# Designing a nanobody against an ArnR1-like winged helix-turn-helix protein

The target is an archaeal ArnR1-like winged helix-turn-helix domain-containing protein.

Target sequence: MTNFAEKYLKDTLKAIYSFGSNLITVRRIRTYLRIKGSDRSKISLISRSLKLLERDGFLKRNGSRNPMSYKIVFLKEELTIPEIVFCIMKEKKISR

Starting nanobody, numbered sequentially along the chain: QVQLVESGGGLVRPGGSLRLSCAASGSTFLFILMGWYRQAPGKQRELVARILSDGGTRYADSVKGRFTISRDNAKNAVYLQMNSLKPEDTAVYYCNALYSGGALLNYWGQGTQVTVSS

Structure prediction before any mutation:
């Protein structure tokens, strides 16, 4: 994973941790990060971050496809952002 | 089929020490995070200490300098050395282990009682 991809994973998690509700969409994250809807490359990095979090079980899809939405499946007070990033990055490096 | 089994709890006087152990069985994978939580009667369960597979640690402020977490990756085991115990450390202590890979698998032991009393 590139430094750019890791940065967006961290920023995506910061946005998720700021939300008062368990409704997570690219649009909510983009708005929090002040990323324009026309910035396709940054939006793609947010989408990749959400897919990584889903892949490793930190998010679950709500079944909606327009827009795609997710929910957290853990308690925010029990996991820190650095711990989640460690889990995502360690699994990718080990390939297990 | 994963089971976490705690040991090492008991009754100890203030200022004393205890060592908690927790071994995982039935697992073919290394847990990314292992740790200890505690719950006193009438209170919410709180983090005591966590340790990452690379050895990185995090402690609750109330136990820093008194408790030390460690792990043995070959045994899939985690330990908590508790020194300078105080009555407020009295609680049931729970082992916790987290695996993340395709699903978030969060395992808990049944708990071991620690009682600090004169």
């Amino acid at each position: 994973m590139t430094n750019f991809a890791e940065k967006y994973l961290k920023d995506t998690l910061k946005a998720i941790y700021s939300f008062g509700s368990n409704l997570i969409t690219v649009r909510r994250i983009r708005t929090y990060l002040r990323i324009k809807g026309s910035d396709r490359s940054k939006i793609s990095l947010i989408s990749r971050s959400l897919k990584l979090l889903e892949r490793d079980g930190f998010l679950k899809r709500n079944g909606s496809r327009n827009p795609m939405s997710y929910k957290i499946v853990f308690l925010k007070e029990e996991l820190t952002i650095p711990e989640i990033v460690f889990c995502i990055m360690k699994e990718k490096k080990i390939s297990r | 089929q994963v089971q976490l089994v705690e040991s090492g709890g008991g009754l100890v006087r203030p200022g004393g020490s205890l060592r908690l152990s927790c071994a995982a069985s039935g697992s073919t994978f290394l847990f990314i995070l292992m740790g200890w939580y505690r719950q006193a009667p009438g209170k919410q369960r709180e983090l005591v200490a966590r340790i990452l597979s690379d050895g990185g640690t995090r402690y609750a402020d109330s136990v820093k300098g008194r408790f030390t977490i460690s792990r043995d990756n070959a045994k899939n085991a985690v330990y908590l050395q508790m020194n300078s115990l105080k009555p407020e450390d009295t609680a049931v202590y729970y082992c916790n282990a987290l695996y993340s890979g395709g699903a978030l698998l969060n395992y808990w032991g049944q708990g071991t009682q620690v009682t600090v009393s004169s």

Every structure and binding outcome here is computed, not measured.

## Contacts along the CDR loops

Binder Arg58 rests on target Thr80 and forms a salt bridge with Glu83, while binder Leu104 lies against target Gly57 and Phe58. What follows from R58N with L104K?

The candidate is predicted to bind far more weakly than the start, which remains the running best. No reliable binding mode emerges. Losing a charge pair and putting a charge on a hydrophobic patch could each be responsible.

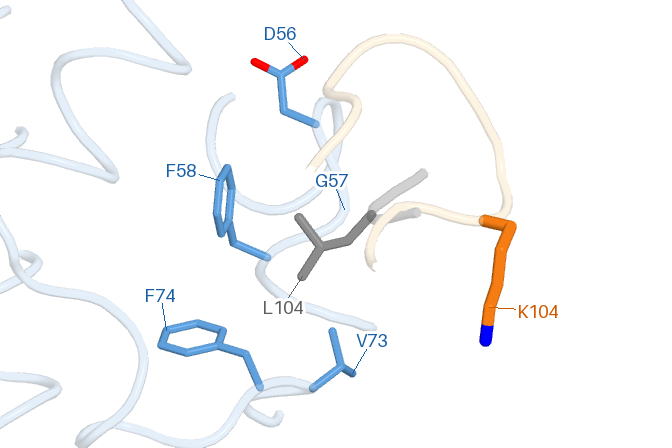
L104K laid onto the earlier pose near target Gly57 and Phe58, with the old side chain gray, the new one orange and target residues blue. Only one of the repeated predictions is pictured each time, with dashes for its possible hydrogen bonds; the text counts only contacts that most of the models share.

Binder Gly56 has no consistent target contact, and binder Ser100 touches target Phe58. How does G56I with S100A fare?

Predicted affinity is higher, and both mutations join the running best. Ala100 meets target Phe58 and Cys87, binder Ile32 gains target Lys92, and Ile56 still makes no lasting contact. A methyl group may suit this nonpolar spot better than a hydroxyl, though neither mutation is tested alone.

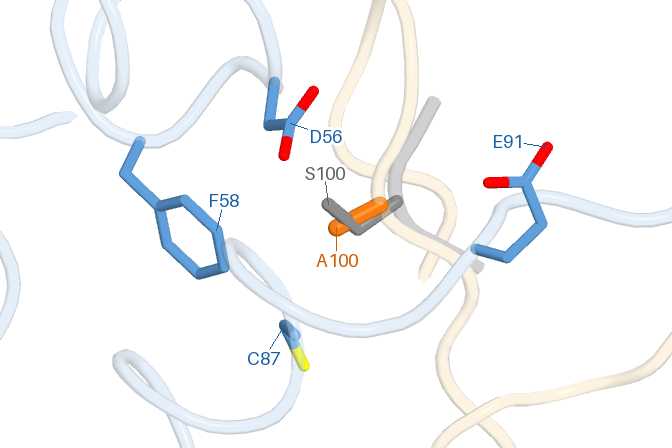
S100A beside target Phe58 and Cys87.

In CDR1, Thr28 forms a backbone hydrogen bond with target Ser95, and Ile32 contacts target Phe86, Cys87 and Lys92. What do T28Y and I32F do together?

The pair is predicted to be helpful and is carried forward. Tyr28 has no stable contact and Phe32 only grazes target Phe86, but the pose shifts. Binder Phe31 gains target Lys90 and Ile94, and binder Leu33 gains Phe86 as binder Asp54 loses it. Any benefit may come from this repositioning.

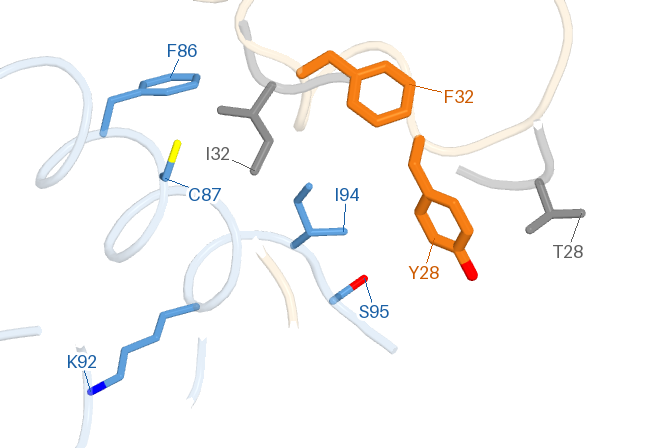
I32F and T28Y with target Phe86, Cys87, Lys92 and Ser95.

Binder Phe31 now lies against target Lys90 and Ile94. What is the effect of F31L?

It is predicted to be harmless, with no clear gain, so the running best keeps Phe31. Leu31 only brushes target Glu91, and binder Leu33 loses target Glu83. The ring's contacts appear dispensable.

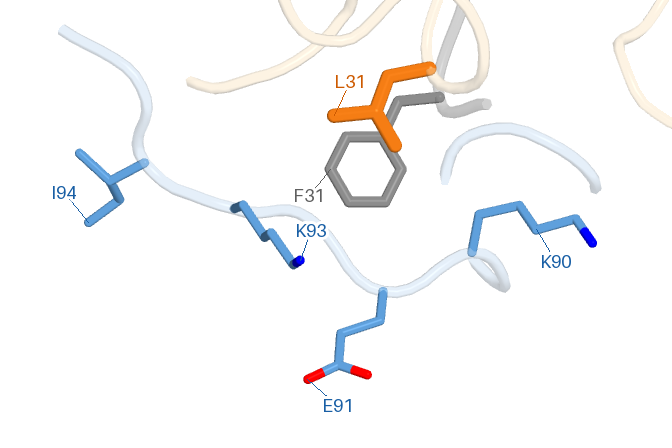
F31L near target Lys90, Glu91 and Ile94.

Binder Asp54 skims target Phe86, and binder Gly101 makes a backbone hydrogen bond with target Asp56. Where does D54E with G101Y rank?

It ranks about level with the running best and is not adopted. The longer Glu54 settles against Phe86, and Tyr101 keeps the hydrogen bond, which needs no particular side chain.

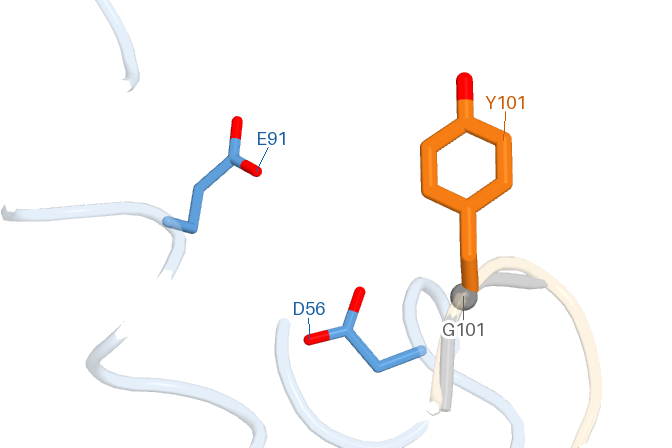
G101Y near target Asp56 and Glu91.

## Around target Glu83 and Phe86

Binder Leu52 touches target Phe86, and binder Arg58 holds target Thr80 and Glu83. How do L52M and R58K compare with the running best?

The candidate is expected to be a weaker binder and is dropped. Met52 spreads over target Pro82, Glu83 and Phe86, while Lys58 hydrogen-bonds to the target's Glu78 backbone and makes no salt bridge with Glu83. Several other contacts rearrange. Positive charge alone may not replace arginine's reach and geometry, though Met52 could also contribute.

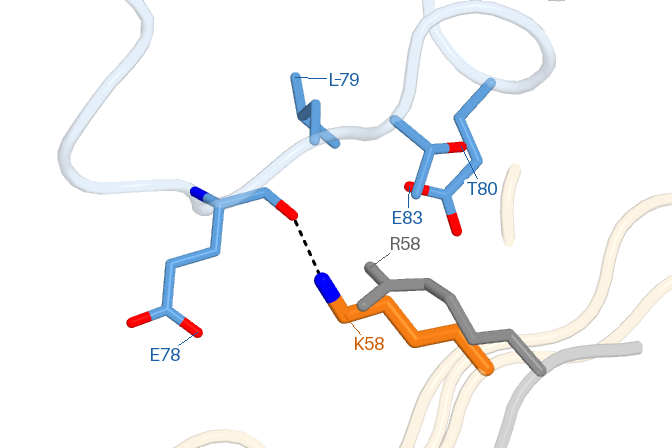
R58K with target Glu78, Thr80 and Glu83.

Binder Leu33 contacts target Glu83, Phe86 and Cys87. Binder Arg50 lies against Glu83, forms a salt bridge with it and hydrogen-bonds to the target's Glu78 backbone. What happens with L33N and R50N?

Predicted affinity is much lower, and both are discarded. The nanobody cannot be placed with confidence. Asparagine probably supplies neither leucine's nonpolar surface nor arginine's length and charge.

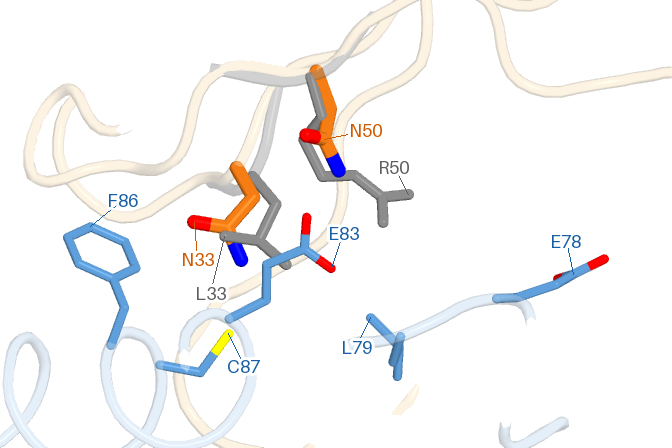
L33N and R50N laid onto the earlier pose near target Glu78, Glu83, Phe86 and Cys87.

Binder Phe32 lightly touches target Phe86, next to Leu33 on target Glu83, Phe86 and Cys87. What if they trade side chains, through F32L and L33F?

The swap ranks worse and is not kept. Leu32 reaches Phe86 and Cys87, but Phe33 contacts target Leu79 in place of its former partners. Binder Phe31 loses target Lys90 and Ile94, and binder Arg58 loses target Thr80. A ring may fit poorly at position 33.

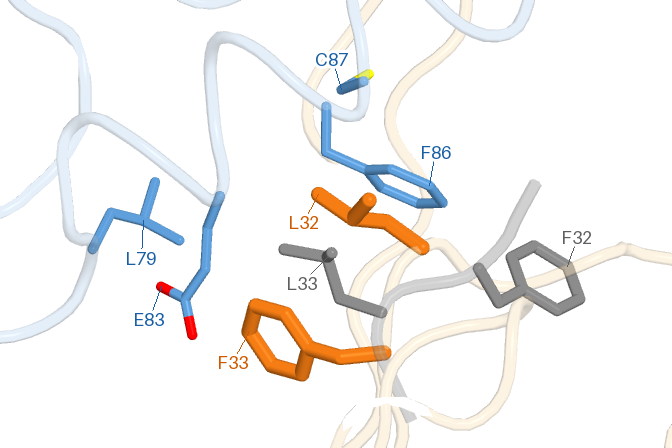
L33F and F32L with target Leu79, Glu83, Phe86 and Cys87.

Binder Arg50 links the target's Glu78 backbone and Glu83 side chain. What does R50I do by itself?

It is predicted to be very harmful, so Arg50 stays. No dependable pose is found. Isoleucine's side chain can form neither the hydrogen bond nor the salt bridge, which points to these polar interactions as an anchor.

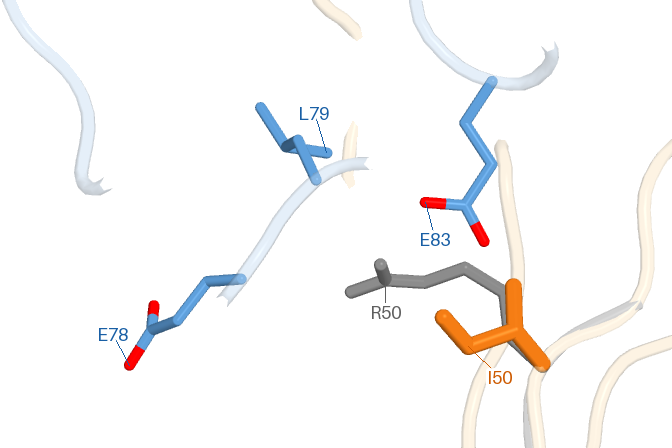
R50I laid onto the earlier pose near target Glu78 and Glu83.

## The Phe58 patch and the CDR2 contacts

In the running best, binder Ala100 sits against target Asp56, Phe58 and Cys87. How does A100T turn out?

The candidate is predicted to bind more weakly, and alanine is retained. Thr100 keeps Phe58 and Cys87, but neighbouring Gly101 loses its backbone hydrogen bond to target Asp56. A branched, polar side chain may nudge the loop out of place, consistent with the earlier gain when serine was replaced.

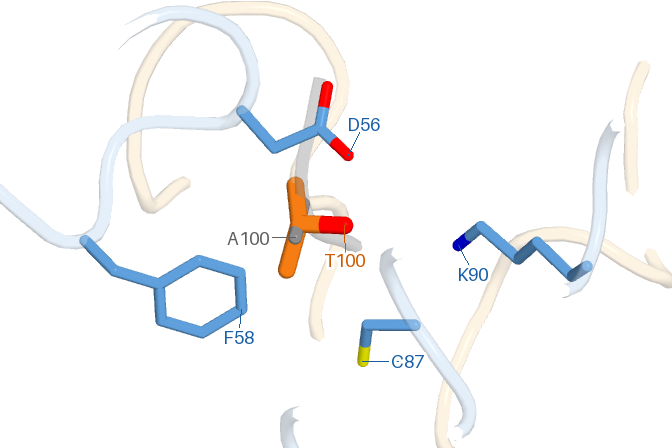
A100T beside target Asp56, Phe58 and Cys87.

Binder Gly102 makes a backbone hydrogen bond with target Arg55, and binder Arg58 engages target Thr80 and Glu83. What comes of R58N with G102V?

This candidate ranks far worse and is set aside. Asn58 merely brushes its partners, and Val102 only skims target Asp56. Binder Gly101 loses its hydrogen bond, and Leu104 leaves target Gly57 and Phe58. Valine may distort CDR3, adding to the loss of the salt bridge.

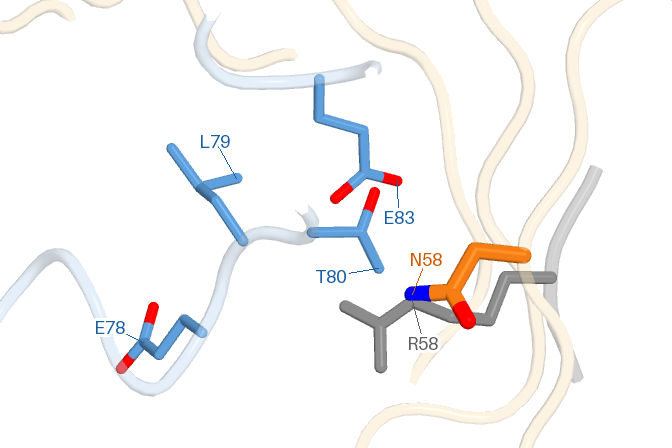
R58N near target Thr80 and Glu83.

Binder Leu30 makes glancing contact with target Phe86 and Lys90, while binder Arg58 pairs with target Glu83. What is expected of L30D with R58Y?

A much weaker binder is expected, and the running best stands. The prediction settles on no trustworthy arrangement. Tyrosine's inability to form the salt bridge is a plausible cause, but Asp30 cannot be ruled out.

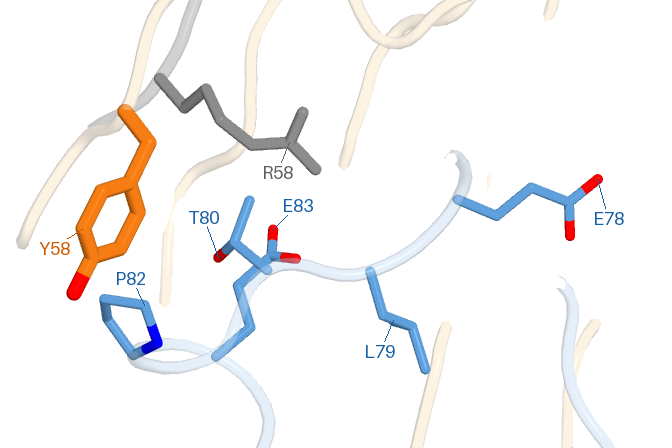
R58Y near target Thr80, Pro82 and Glu83.

Binder Leu104 covers target Gly57, Phe58 and Phe74. What is the result of L104A?

Predicted affinity is far lower, so leucine remains. The complex loses any well-defined pose. Alanine is probably too short to cover this aromatic patch, and the single change suggests that Leu104 is another anchor.

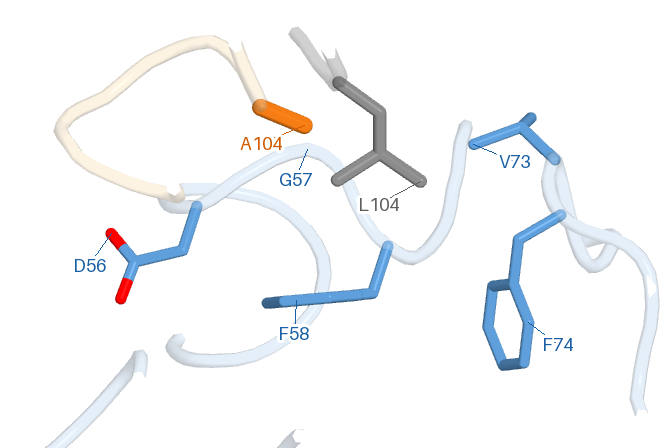
L104A near target Gly57, Phe58 and Phe74.

Binder Leu52 leans on target Phe86. How does L52F affect the design?

The mutation is predicted to be strongly harmful and is rejected. No convincing placement survives. Although aromatic rings can pair well, a rigid ring may not fit the space that leucine occupies.

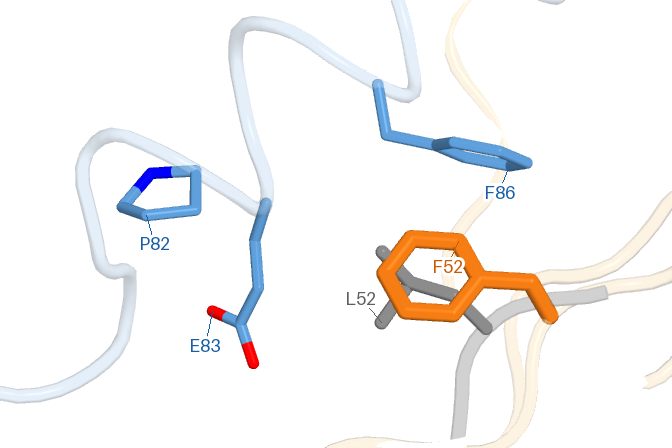
L52F near target Pro82, Glu83 and Phe86.

Binder Arg50 and Arg58 both form salt bridges with target Glu83, and also contact target Glu78 and Thr80, respectively. What about R50H with R58H?

The candidate is predicted to bind far more weakly, and both arginines stay. Its pose is uncertain. Histidine is shorter and mostly uncharged at neutral pH, so it probably replaces neither salt bridge.

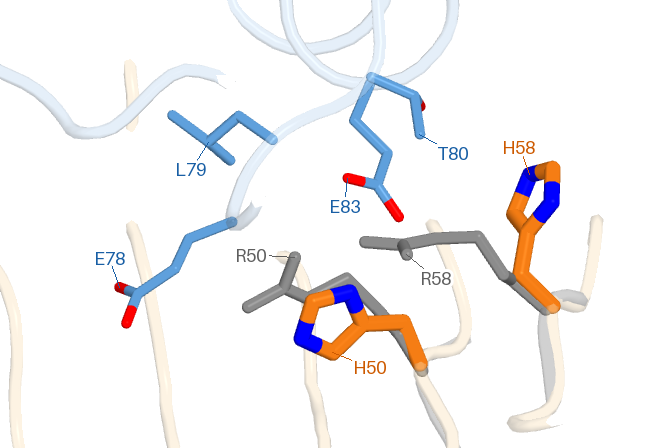
R58H and R50H laid onto the earlier pose near target Glu78, Thr80 and Glu83.

## Cys87 and the neighbouring surfaces

Binder Phe32 has only slight contact with target Phe86. Where does F32D leave the design?

It is predicted to bind more tightly and becomes the running best. Asp32 contacts target Cys87, and binder Asp54 regains target Phe86. Binder Phe31 gives up target Lys90 and Ile94, and Leu33 gives up Phe86. A negative charge may suit nearby target Lys90 and Lys92, but no salt bridge appears, so the contacts do not fully explain the gain.

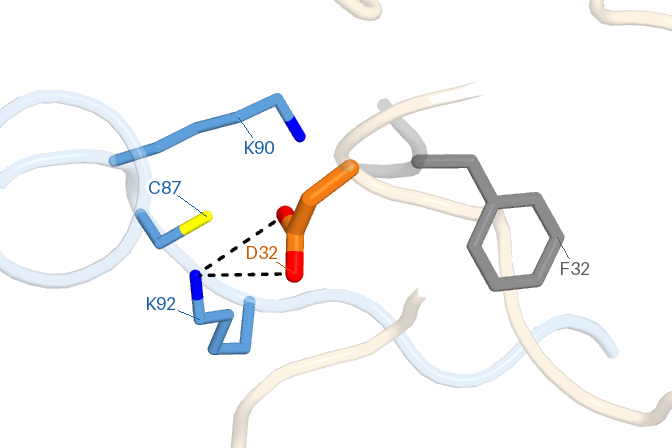
F32D near target Cys87, Lys90 and Lys92.

Binder Arg50 still bonds to the target's Glu78 backbone and pairs with Glu83. How does R50L fare in this background?

It ranks far worse and is not carried forward. As with isoleucine, no credible pose is found, reinforcing the inference that nonpolar bulk cannot replace arginine's charge and hydrogen bonding.

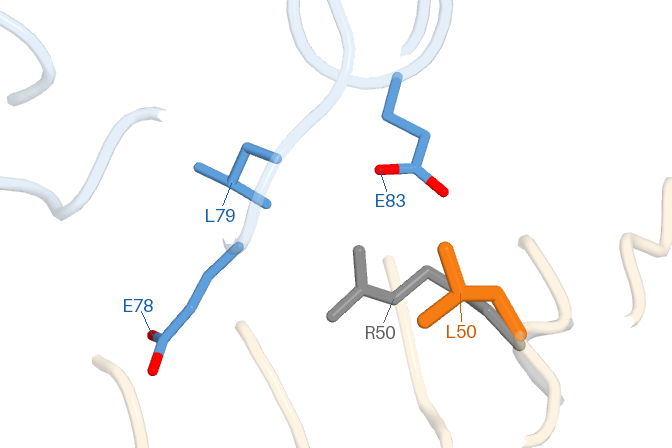
R50L laid onto the earlier pose near target Glu78 and Glu83.

Binder Leu33 touches target Glu83 and Cys87, and binder Ala103 grazes target Asp56 and Gly57. What do L33F and A103L bring?

Predicted affinity is lower, and neither is kept. Leu103 stays peripheral. Phe33 retains both contacts and adds target Leu79, but binder Leu98 loses Leu79. The ring may displace an existing contact, though both weaker Phe33 candidates carry a second mutation.

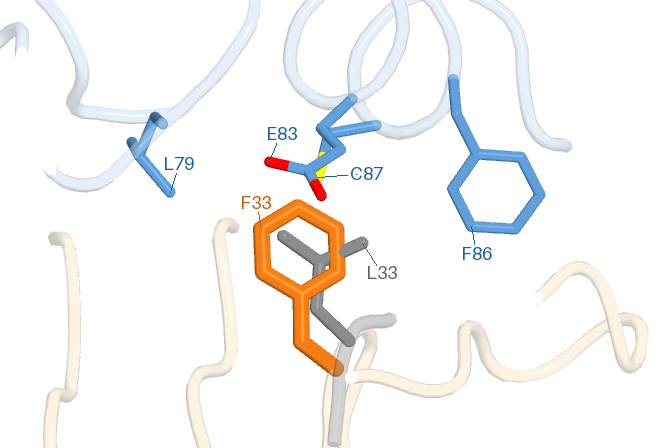
L33F with target Leu79, Glu83 and Cys87.

Binder Arg58 forms its salt bridge with target Glu83, and Leu104 lies on target Gly57, Phe58 and Phe74. What follows from R58N with L104T?

The pair is predicted to be very harmful, leaving the running best unchanged. Asn58 scarcely reaches Glu83. Thr104 hydrogen-bonds to the target backbone at Asp56 and Gly57 but loses both aromatic rings. The new bonds apparently do not make up for the lost packing and salt bridge.

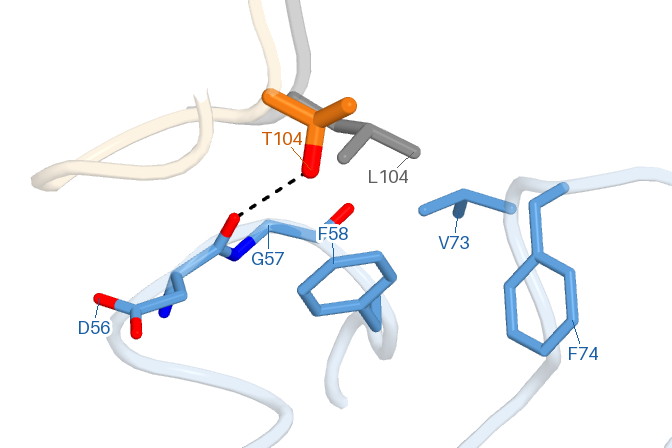
L104T near target Asp56, Gly57, Phe58 and Phe74.

## What the target wants from a binder

The overall best carries T28Y, I32D, G56I and S100A. It ranks far better than the start, and its predicted interface is moderately confident.

Final sequence: QVQLVESGGGLVRPGGSLRLSCAASGSYFLFDLMGWYRQAPGKQRELVARILSDGITRYADSVKGRFTISRDNAKNAVYLQMNSLKPEDTAVYYCNALYAGGALLNYWGQGTQVTVSS

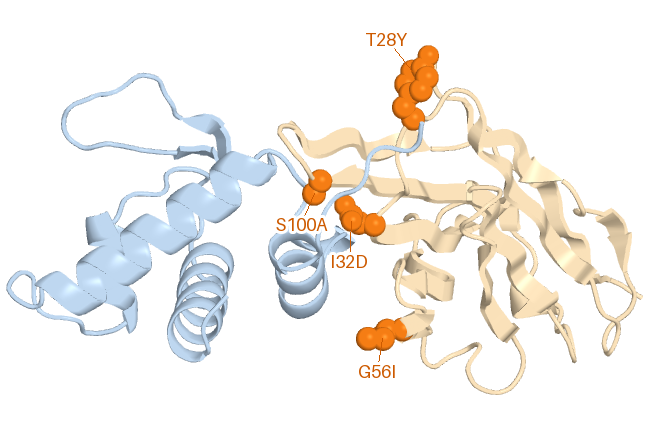
The final complex, with the target pale blue, the binder pale orange and side chains that differ from the start as orange spheres.

The predictions favor arginines at binder positions 50 and 58, facing target Glu83, with Arg50 also bonding to the target's Glu78 backbone. Every candidate that replaces either ranks worse, although only Arg50 is changed alone.

They also favor leucines on the nonpolar surfaces: binder Leu104 on target Phe58 and Phe74, Leu52 on Phe86, and Leu33 by Cys87. Near target Cys87, small Ala100 and acidic Asp32 are preferred. Binder Gly101 and Gly102 make backbone hydrogen bonds with target Asp56 and Arg55, while positions 31, 54 and 101 appear to tolerate some change.

The predictions argue against removing either arginine, shrinking Leu104 or making it polar, placing phenylalanine at 52 or probably 33, and putting threonine at 100.